# Reading mutations in an antibody Fv designed against a phage protein

The target is a phage protein: MEFNEFKDRAYFFQYINKGPYPDEEEKMKLYSCFCKIYNPSMKDREILKATESKSGLTIIVRSSKTEYLPQTNHLVKIDRGSYSDKLFNIEEIRIDTPDIGYNTVVLSEK

The starting Fv, with each chain numbered sequentially: VH: QVQLVQSGAEVKKPGASVKVSCKAFGYTFTDYDIHWVRQAPGQGLEWVGWIIPGLGDTNYAQKFQGRVTMTRDTSISTAYMELSRLRSDDTAVYYCARNSDDIRAFDIWGQGTMVTVSS VL: DIQMTQSPSSVSASVGDRVTIACRASESIRTVLNWYQQRPGKAPQLLIYAASKLQSGVPSRFSGSGSGTDFTLTINSLQPEDFATYYCQQSYTPPATFGGGTKLEIK

All structures and changes in binding here come from computation, not measurement.

## 1. Heavy-chain D57E, light-chain T93I

Q: Heavy-chain D57 forms a salt bridge with target K77, while light-chain T93 makes no lasting contact. Is D57E/T93I beneficial, detrimental or neutral?

A: Beneficial, by prediction, and both mutations are kept. E57 bridges to target K27 as well as K77, probably thanks to glutamate's longer reach, and heavy-chain N59 now meets target M28. I93 finds no steady partner, though it may contribute.

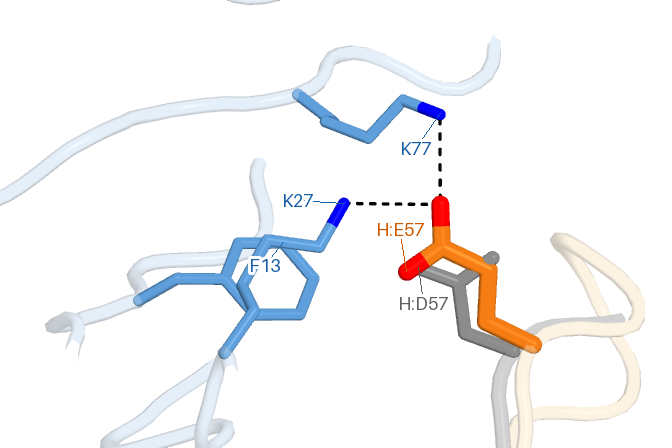
Heavy-chain D57E, old side chain gray and new orange, with target F13, K27 and K77 in blue. Dashes in these pictures mark polar contacts in a single prediction; some don't hold up in repeat predictions, and the text doesn't count them.

## 2. Heavy-chain I52R/D102E

Q: Heavy-chain I52 rests against target Y11, F13 and K29, and heavy-chain D102 grazes target K65 and T66. Would I52R/D102E make the complex more or less stable?

A: Far less stable in the model than the best design so far. No reliable binding arrangement emerges. Arginine plausibly crowds the aromatic patch and repels target K29.

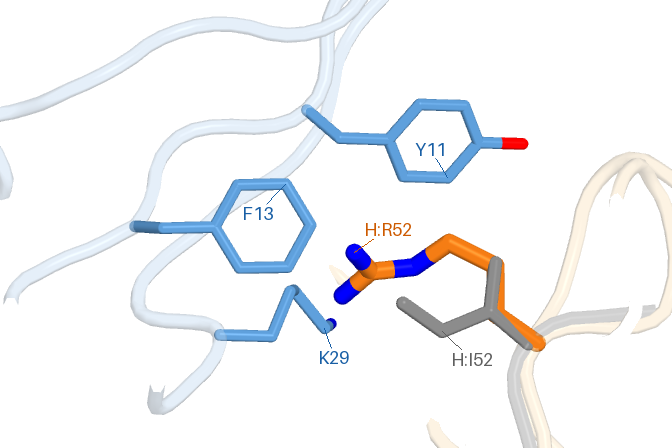
Heavy-chain I52R overlaid on the earlier pose, with target Y11, F13 and K29.

## 3. Heavy-chain I103S/R104F, light-chain T31Q

Q: Heavy-chain I103 brushes target T66, whose backbone hydrogen-bonds to heavy-chain R104. Light-chain T31 hydrogen-bonds to target E67. How would affinity compare after I103S/R104F/T31Q?

A: Predicted affinity is much lower, and the antibody's placement is uncertain. Phenylalanine cannot supply arginine's hydrogen bond, one possible cause among these changes.

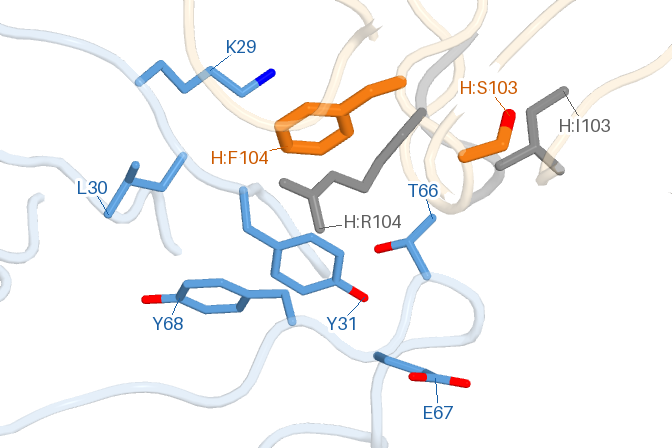
Heavy-chain I103S/R104F near target L30, Y31, T66 and E67.

## 4. Heavy-chain N59K, light-chain V32L/P94E

Q: Heavy-chain N59 hydrogen-bonds to target E26 and touches M28. Light-chain V32 skims target T66 and E67, and light-chain P94 lies against target M28 and L30. Does N59K/V32L/P94E enhance binding?

A: Yes, predicted binding improves, and all three carry forward. K59 forms a salt bridge with target E26 and hydrogen-bonds to the K27 backbone. E94 still touches target M28, while L32 has no steady contact. Heavy-chain R104 shifts its hydrogen bond to the target L30 backbone. The new charge pair is a likely contributor, although it is not tested alone.

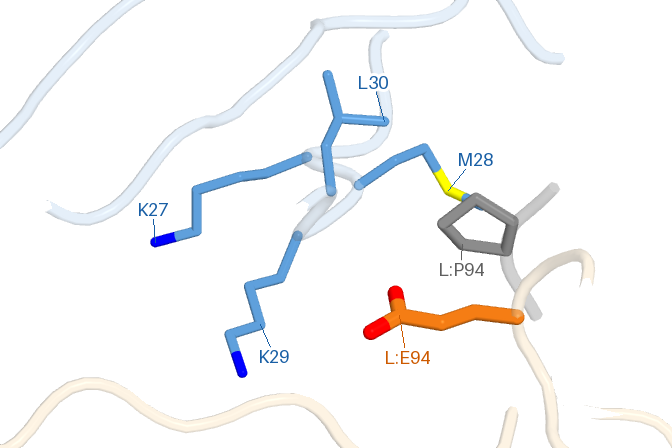
Light-chain P94E beside target K27, M28, K29 and L30.

## 5. Heavy-chain L55R/E57Y/D101Y

Q: Heavy-chain L55 contacts target Y11, F13, K77 and D79, and heavy-chain E57 pairs with target K27 and K77. Heavy-chain D101 bridges to target K29, touches Y31 and hydrogen-bonds to S32. Is L55R/E57Y/D101Y beneficial, detrimental or neutral?

A: Strongly detrimental, as computed, with no dependable pose. Removing two acids and adding arginine probably suits this lysine-rich surface poorly.

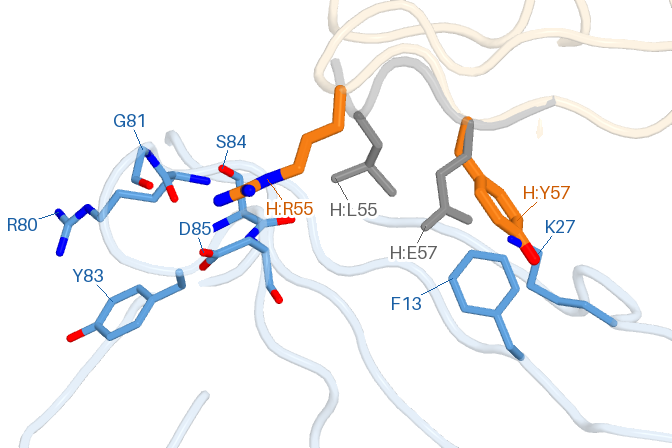
Heavy-chain L55R/E57Y overlaid on the earlier pose, with target F13, K27, R80 and S84.

## 6. Heavy-chain K59N, light-chain S91G

Q: Heavy-chain K59 engages target E26 and the K27 backbone, while light-chain S91 has no regular partner. Would K59N/S91G leave the complex more or less stable?

A: Much less stable, the prediction says. N59 keeps the backbone hydrogen bond but loses the salt bridge, and light-chain E94 leaves target M28. The missing charge may be responsible, though S91G could share the blame.

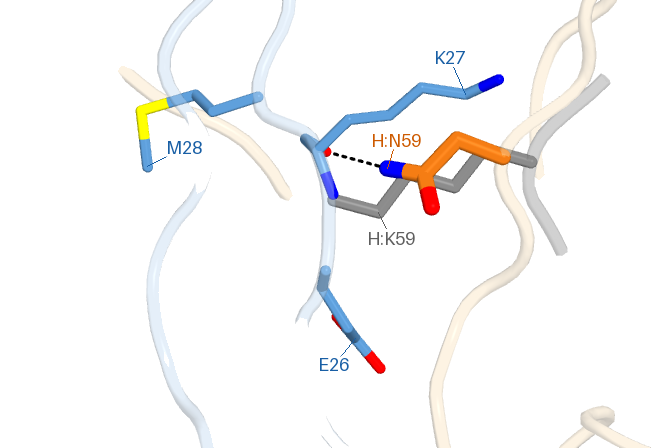
Heavy-chain K59N beside target E26, K27 and M28.

## 7. Heavy-chain G54A/D101E/R104Y

Q: In the heavy chain, G54 grazes target D79, D101 holds target K29, Y31 and S32, and R104 contacts target L30 and T66. What happens to affinity with G54A/D101E/R104Y?

A: Computed affinity falls sharply, and the model cannot place the antibody reliably. Glutamate may be too long for aspartate's hydrogen-bond network, but the other mutations cloud that reading.

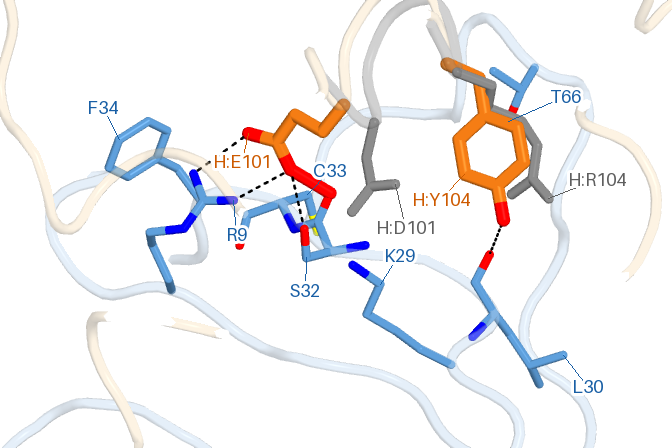
Heavy-chain D101E/R104Y with target K29, L30, S32 and T66.

## 8. Heavy-chain L55I/D101R

Q: Heavy-chain L55 lies on the patch around target Y11, and heavy-chain D101 pairs with target K29. Does the L55I/D101R variant enhance binding?

A: No, it greatly reduces predicted binding and yields no trustworthy pose. Reversing the charge beside a lysine seems more disruptive than rebranching leucine, though neither is isolated.

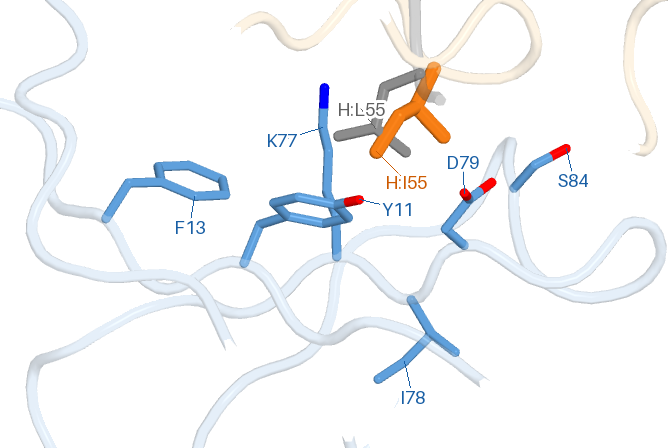
Heavy-chain L55I among target Y11, F13, K77 and D79.

## 9. Heavy-chain E57L/D101E/R104M

Q: Heavy-chain E57 and D101 pair with the target's lysines, and heavy-chain R104 hydrogen-bonds to the target L30 backbone. Which label fits E57L/D101E/R104M: beneficial, detrimental or neutral?

A: Detrimental, by a wide predicted margin, with the binding geometry unresolved. Leucine and methionine cannot reproduce the polar bonds they replace, which may explain the loss.

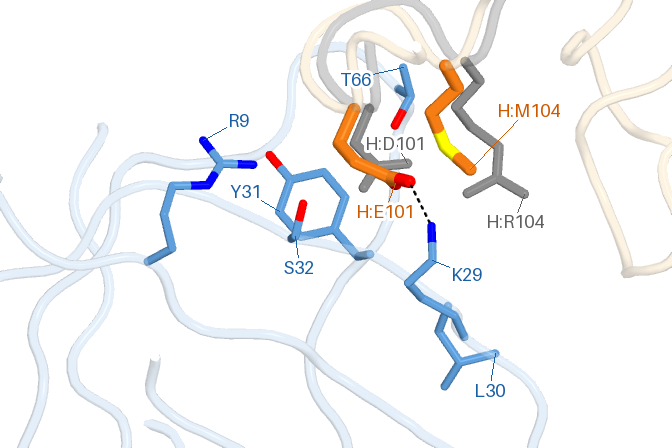
Heavy-chain D101E/R104M with target K29, L30, S32 and T66.

## 10. Light-chain S91G/Y92K

Q: Neither light-chain S91 nor Y92 touches the target consistently. With S91G/Y92K, is the complex more or less stable?

A: More stable in the model, making this the best design so far. Neither new residue makes a steady contact, so their contacts do not explain the gain. S91G is evidently acceptable in this pairing, which points toward K59N as the problem in variant 6.

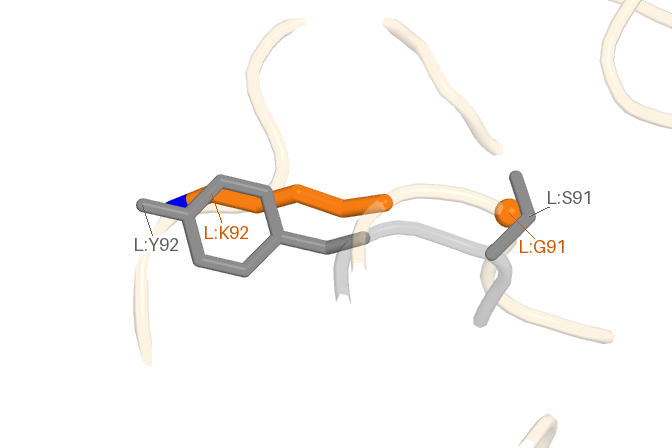
Light-chain S91G/Y92K, with no target residue near enough to draw.

## 11. Heavy-chain D31P/D101N/I103L

Q: Heavy-chain D31 touches target F34 and uses its backbone to hydrogen-bond to target R9. Heavy-chain D101 engages target K29, Y31 and S32, and heavy-chain I103 skims target T66. How would affinity compare with D31P/D101N/I103L?

A: Expected affinity is far lower. P31 retains both partners, and L103 stays peripheral. N101 keeps one hydrogen bond to target S32 but loses the bond to its backbone and the bridge to K29. Light-chain E94 picks up that lysine, while light-chain R30 releases target E67. The charge at heavy-chain 101 probably matters as well as the shape.

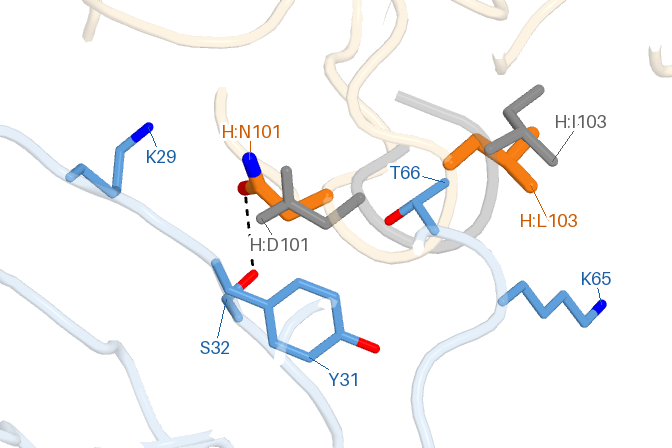
Heavy-chain D101N/I103L near target K29, Y31, S32 and T66.

## 12. Heavy-chain T30I/T58I, light-chain E94M

Q: The backbones of heavy-chain T30 and T58 hydrogen-bond to target Y11 and K27, respectively. Light-chain E94 touches target M28 and bonds to the K29 backbone. Does T30I/T58I/E94M enhance binding?

A: No, modelled binding is much weaker, without a convincing pose. Methionine gives up glutamate's hydrogen bond, and the bulkier isoleucines might disturb their loops.

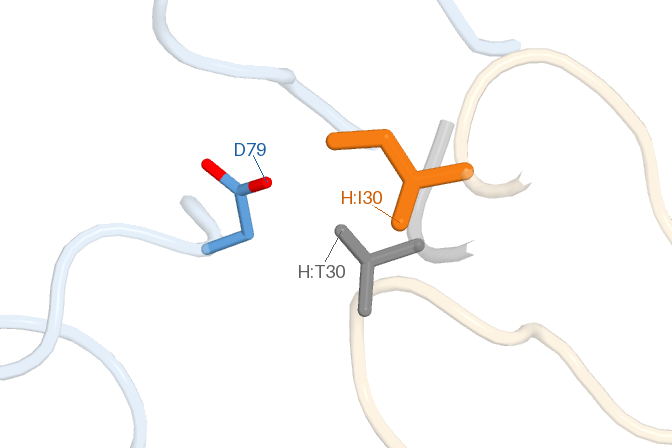
Heavy-chain T30I near target D79.

## 13. Heavy-chain L55V, light-chain L32G

Q: Heavy-chain L55 sits against target Y11, K77 and D79, and light-chain L32 now rests on target T66. Is L55V/L32G beneficial, detrimental or neutral?

A: Markedly detrimental in the prediction. V55 keeps the same neighbours, whereas G32 loses its contact. Stripping away that side chain is a plausible cause, and the shorter valine may also fit less snugly.

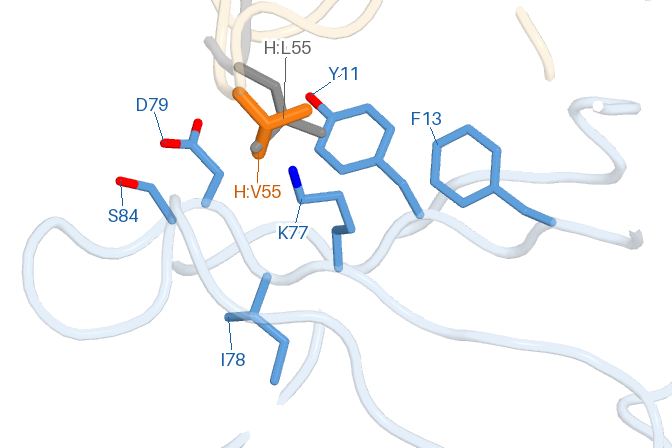
Heavy-chain L55V among target Y11, K77 and D79.

## 14. Heavy-chain I52F/E57Q

Q: Heavy-chain I52 nestles among target Y11, F13 and K29, and heavy-chain E57 bridges target K27 and K77. Would I52F/E57Q raise or lower the complex's stability?

A: Computed stability drops steeply, and no clear pose results. Phenylalanine may overfill the space, while neutral glutamine cannot form salt bridges.

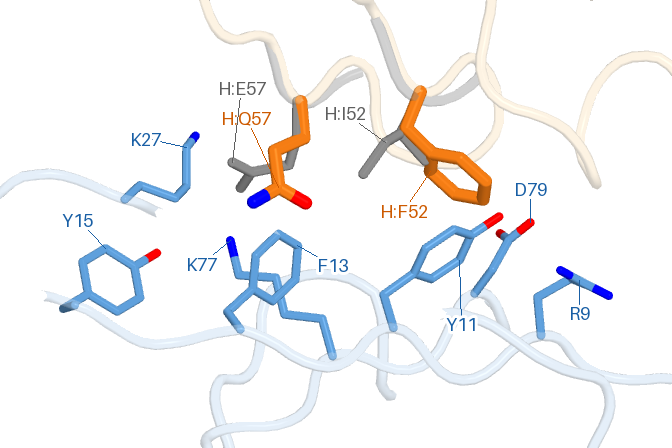
Heavy-chain I52F/E57Q overlaid on the earlier pose, with target Y11, F13, K27 and K77.

## 15. Heavy-chain T30E/D31G

Q: Heavy-chain T30 and D31 bond through their backbones to target Y11 and R9, and D31 also touches target F34. How would a T30E/D31G version compare in affinity?

A: Its predicted affinity is much lower. Both backbone bonds survive, but the F34 contact disappears. Heavy-chain T58 also loses target K27, and light-chain R30 loses target E67. A more flexible loop might unsettle the wider interface.

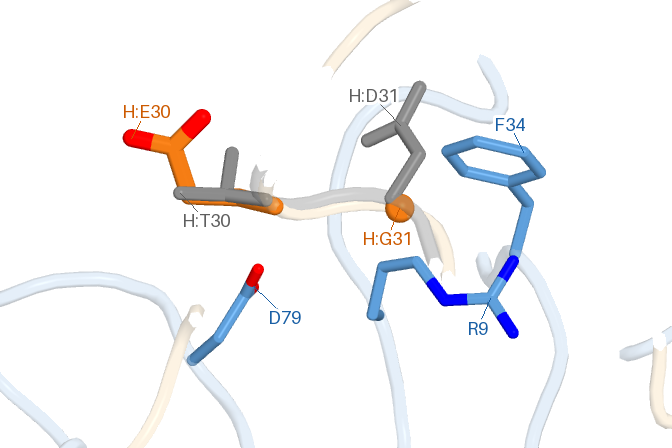
Heavy-chain T30E/D31G with target R9, F34 and D79.

## 16. Heavy-chain G54A/K59R

Q: Heavy-chain G54 lightly contacts target D79, and heavy-chain K59 holds target E26 and K27. Does G54A/K59R enhance binding?

A: No, it reduces predicted binding, even though A54 gains packing against target Y11 and D79. R59 keeps the salt bridge but approaches the positive target K18, and both it and heavy-chain T58 lose their hydrogen bonds to target K27. Lysine's shape may therefore count alongside its charge.

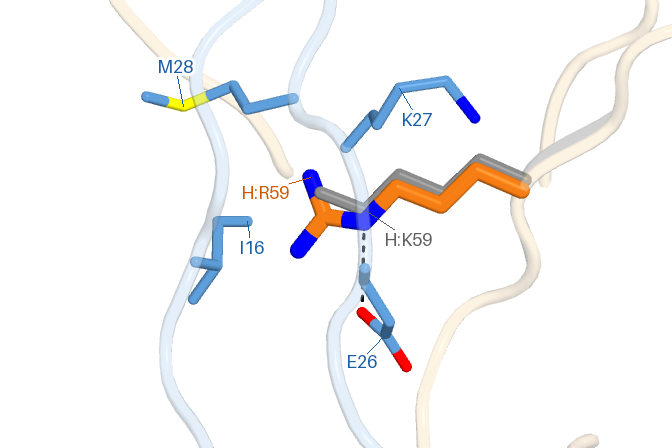
Heavy-chain K59R beside target E26, K27 and M28.

## 17. Heavy-chain I52M/L55F

Q: Heavy-chain I52 and L55 together cover target Y11 and its neighbours. Would you call I52M/L55F beneficial, detrimental or neutral?

A: Severely detrimental, as modelled, with the pose left in doubt. Both replacements are hydrophobic, suggesting that this patch also selects for shape.

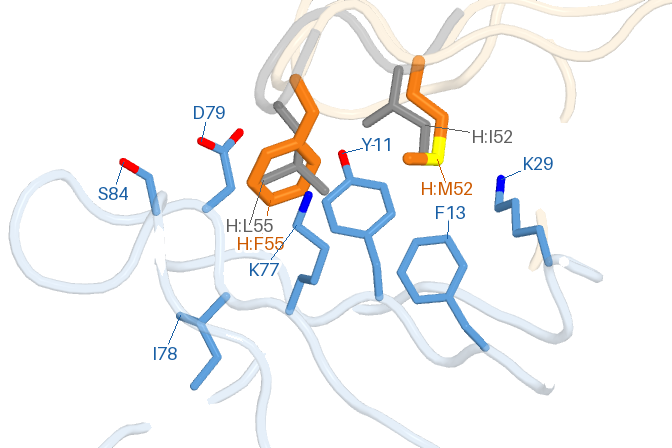
Heavy-chain I52M/L55F among target Y11, F13, K29 and K77.

## 18. Heavy-chain D31V, light-chain R30Y

Q: Heavy-chain D31 contacts target R9 and F34, and light-chain R30 forms a salt bridge with target E67. Is the D31V/R30Y complex more or less stable?

A: Less stable, by prediction. V31 preserves both contacts, but Y30 only grazes target E67. The lost salt bridge is the likelier cause.

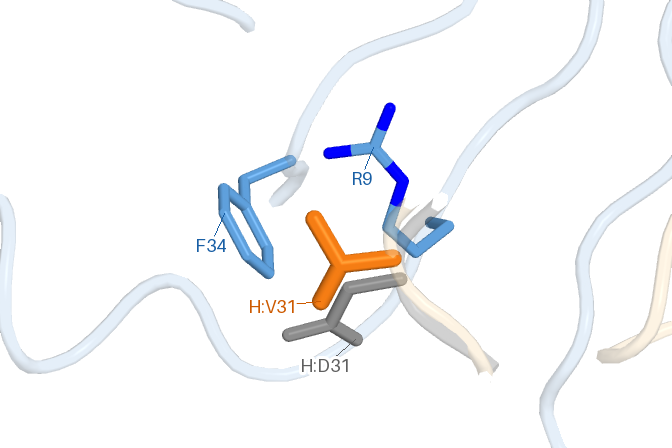
Heavy-chain D31V beside target R9 and F34.

## What this target wants from a binder

The overall best is variant 10, carrying heavy-chain D57E/N59K and light-chain V32L/S91G/Y92K/T93I/P94E. It is predicted to bind far better than the starting design, with moderate confidence in its interface.

Its sequence is: VH: QVQLVQSGAEVKKPGASVKVSCKAFGYTFTDYDIHWVRQAPGQGLEWVGWIIPGLGETKYAQKFQGRVTMTRDTSISTAYMELSRLRSDDTAVYYCARNSDDIRAFDIWGQGTMVTVSS VL: DIQMTQSPSSVSASVGDRVTIACRASESIRTLLNWYQQRPGKAPQLLIYAASKLQSGVPSRFSGSGSGTDFTLTINSLQPEDFATYYCQQGKIEPATFGGGTKLEIK

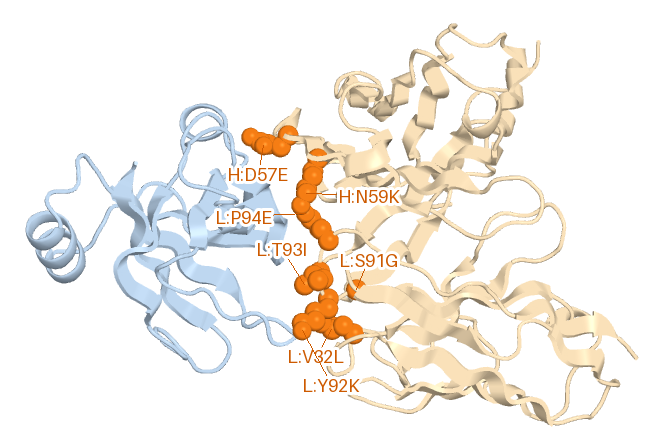
The final complex, target pale blue and binder pale orange, with side chains that differ from the start as orange spheres.

The predictions favor acids facing the lysines on the target's strands: heavy-chain D33 and D101 at target K29, and heavy-chain E57 between target K27 and K77. Aspartate looks especially suitable at 101, where it also hydrogen-bonds to target S32. Every variant replacing it fares far worse. The target's acids call for the opposite charge, with heavy-chain K59 at target E26 and light-chain R30 at target E67.

Around target Y11 and F13, the favored side chains are aliphatic, heavy-chain I52 and L55, with heavy-chain W50 against target K29 nearby. Heavy-chain R104 and light-chain L32 cover target T66. Hydrogen bonds complete the fit, some from the backbones of heavy-chain T30, D31 and T58, others from heavy-chain R104 and light-chain E94 to the target's backbone.

The predictions argue against neutralizing or reversing the paired charges, reshaping heavy-chain I52 or L55, and cutting contact residues down to glycine. Because every variant combines mutations, each single-position preference remains an inference.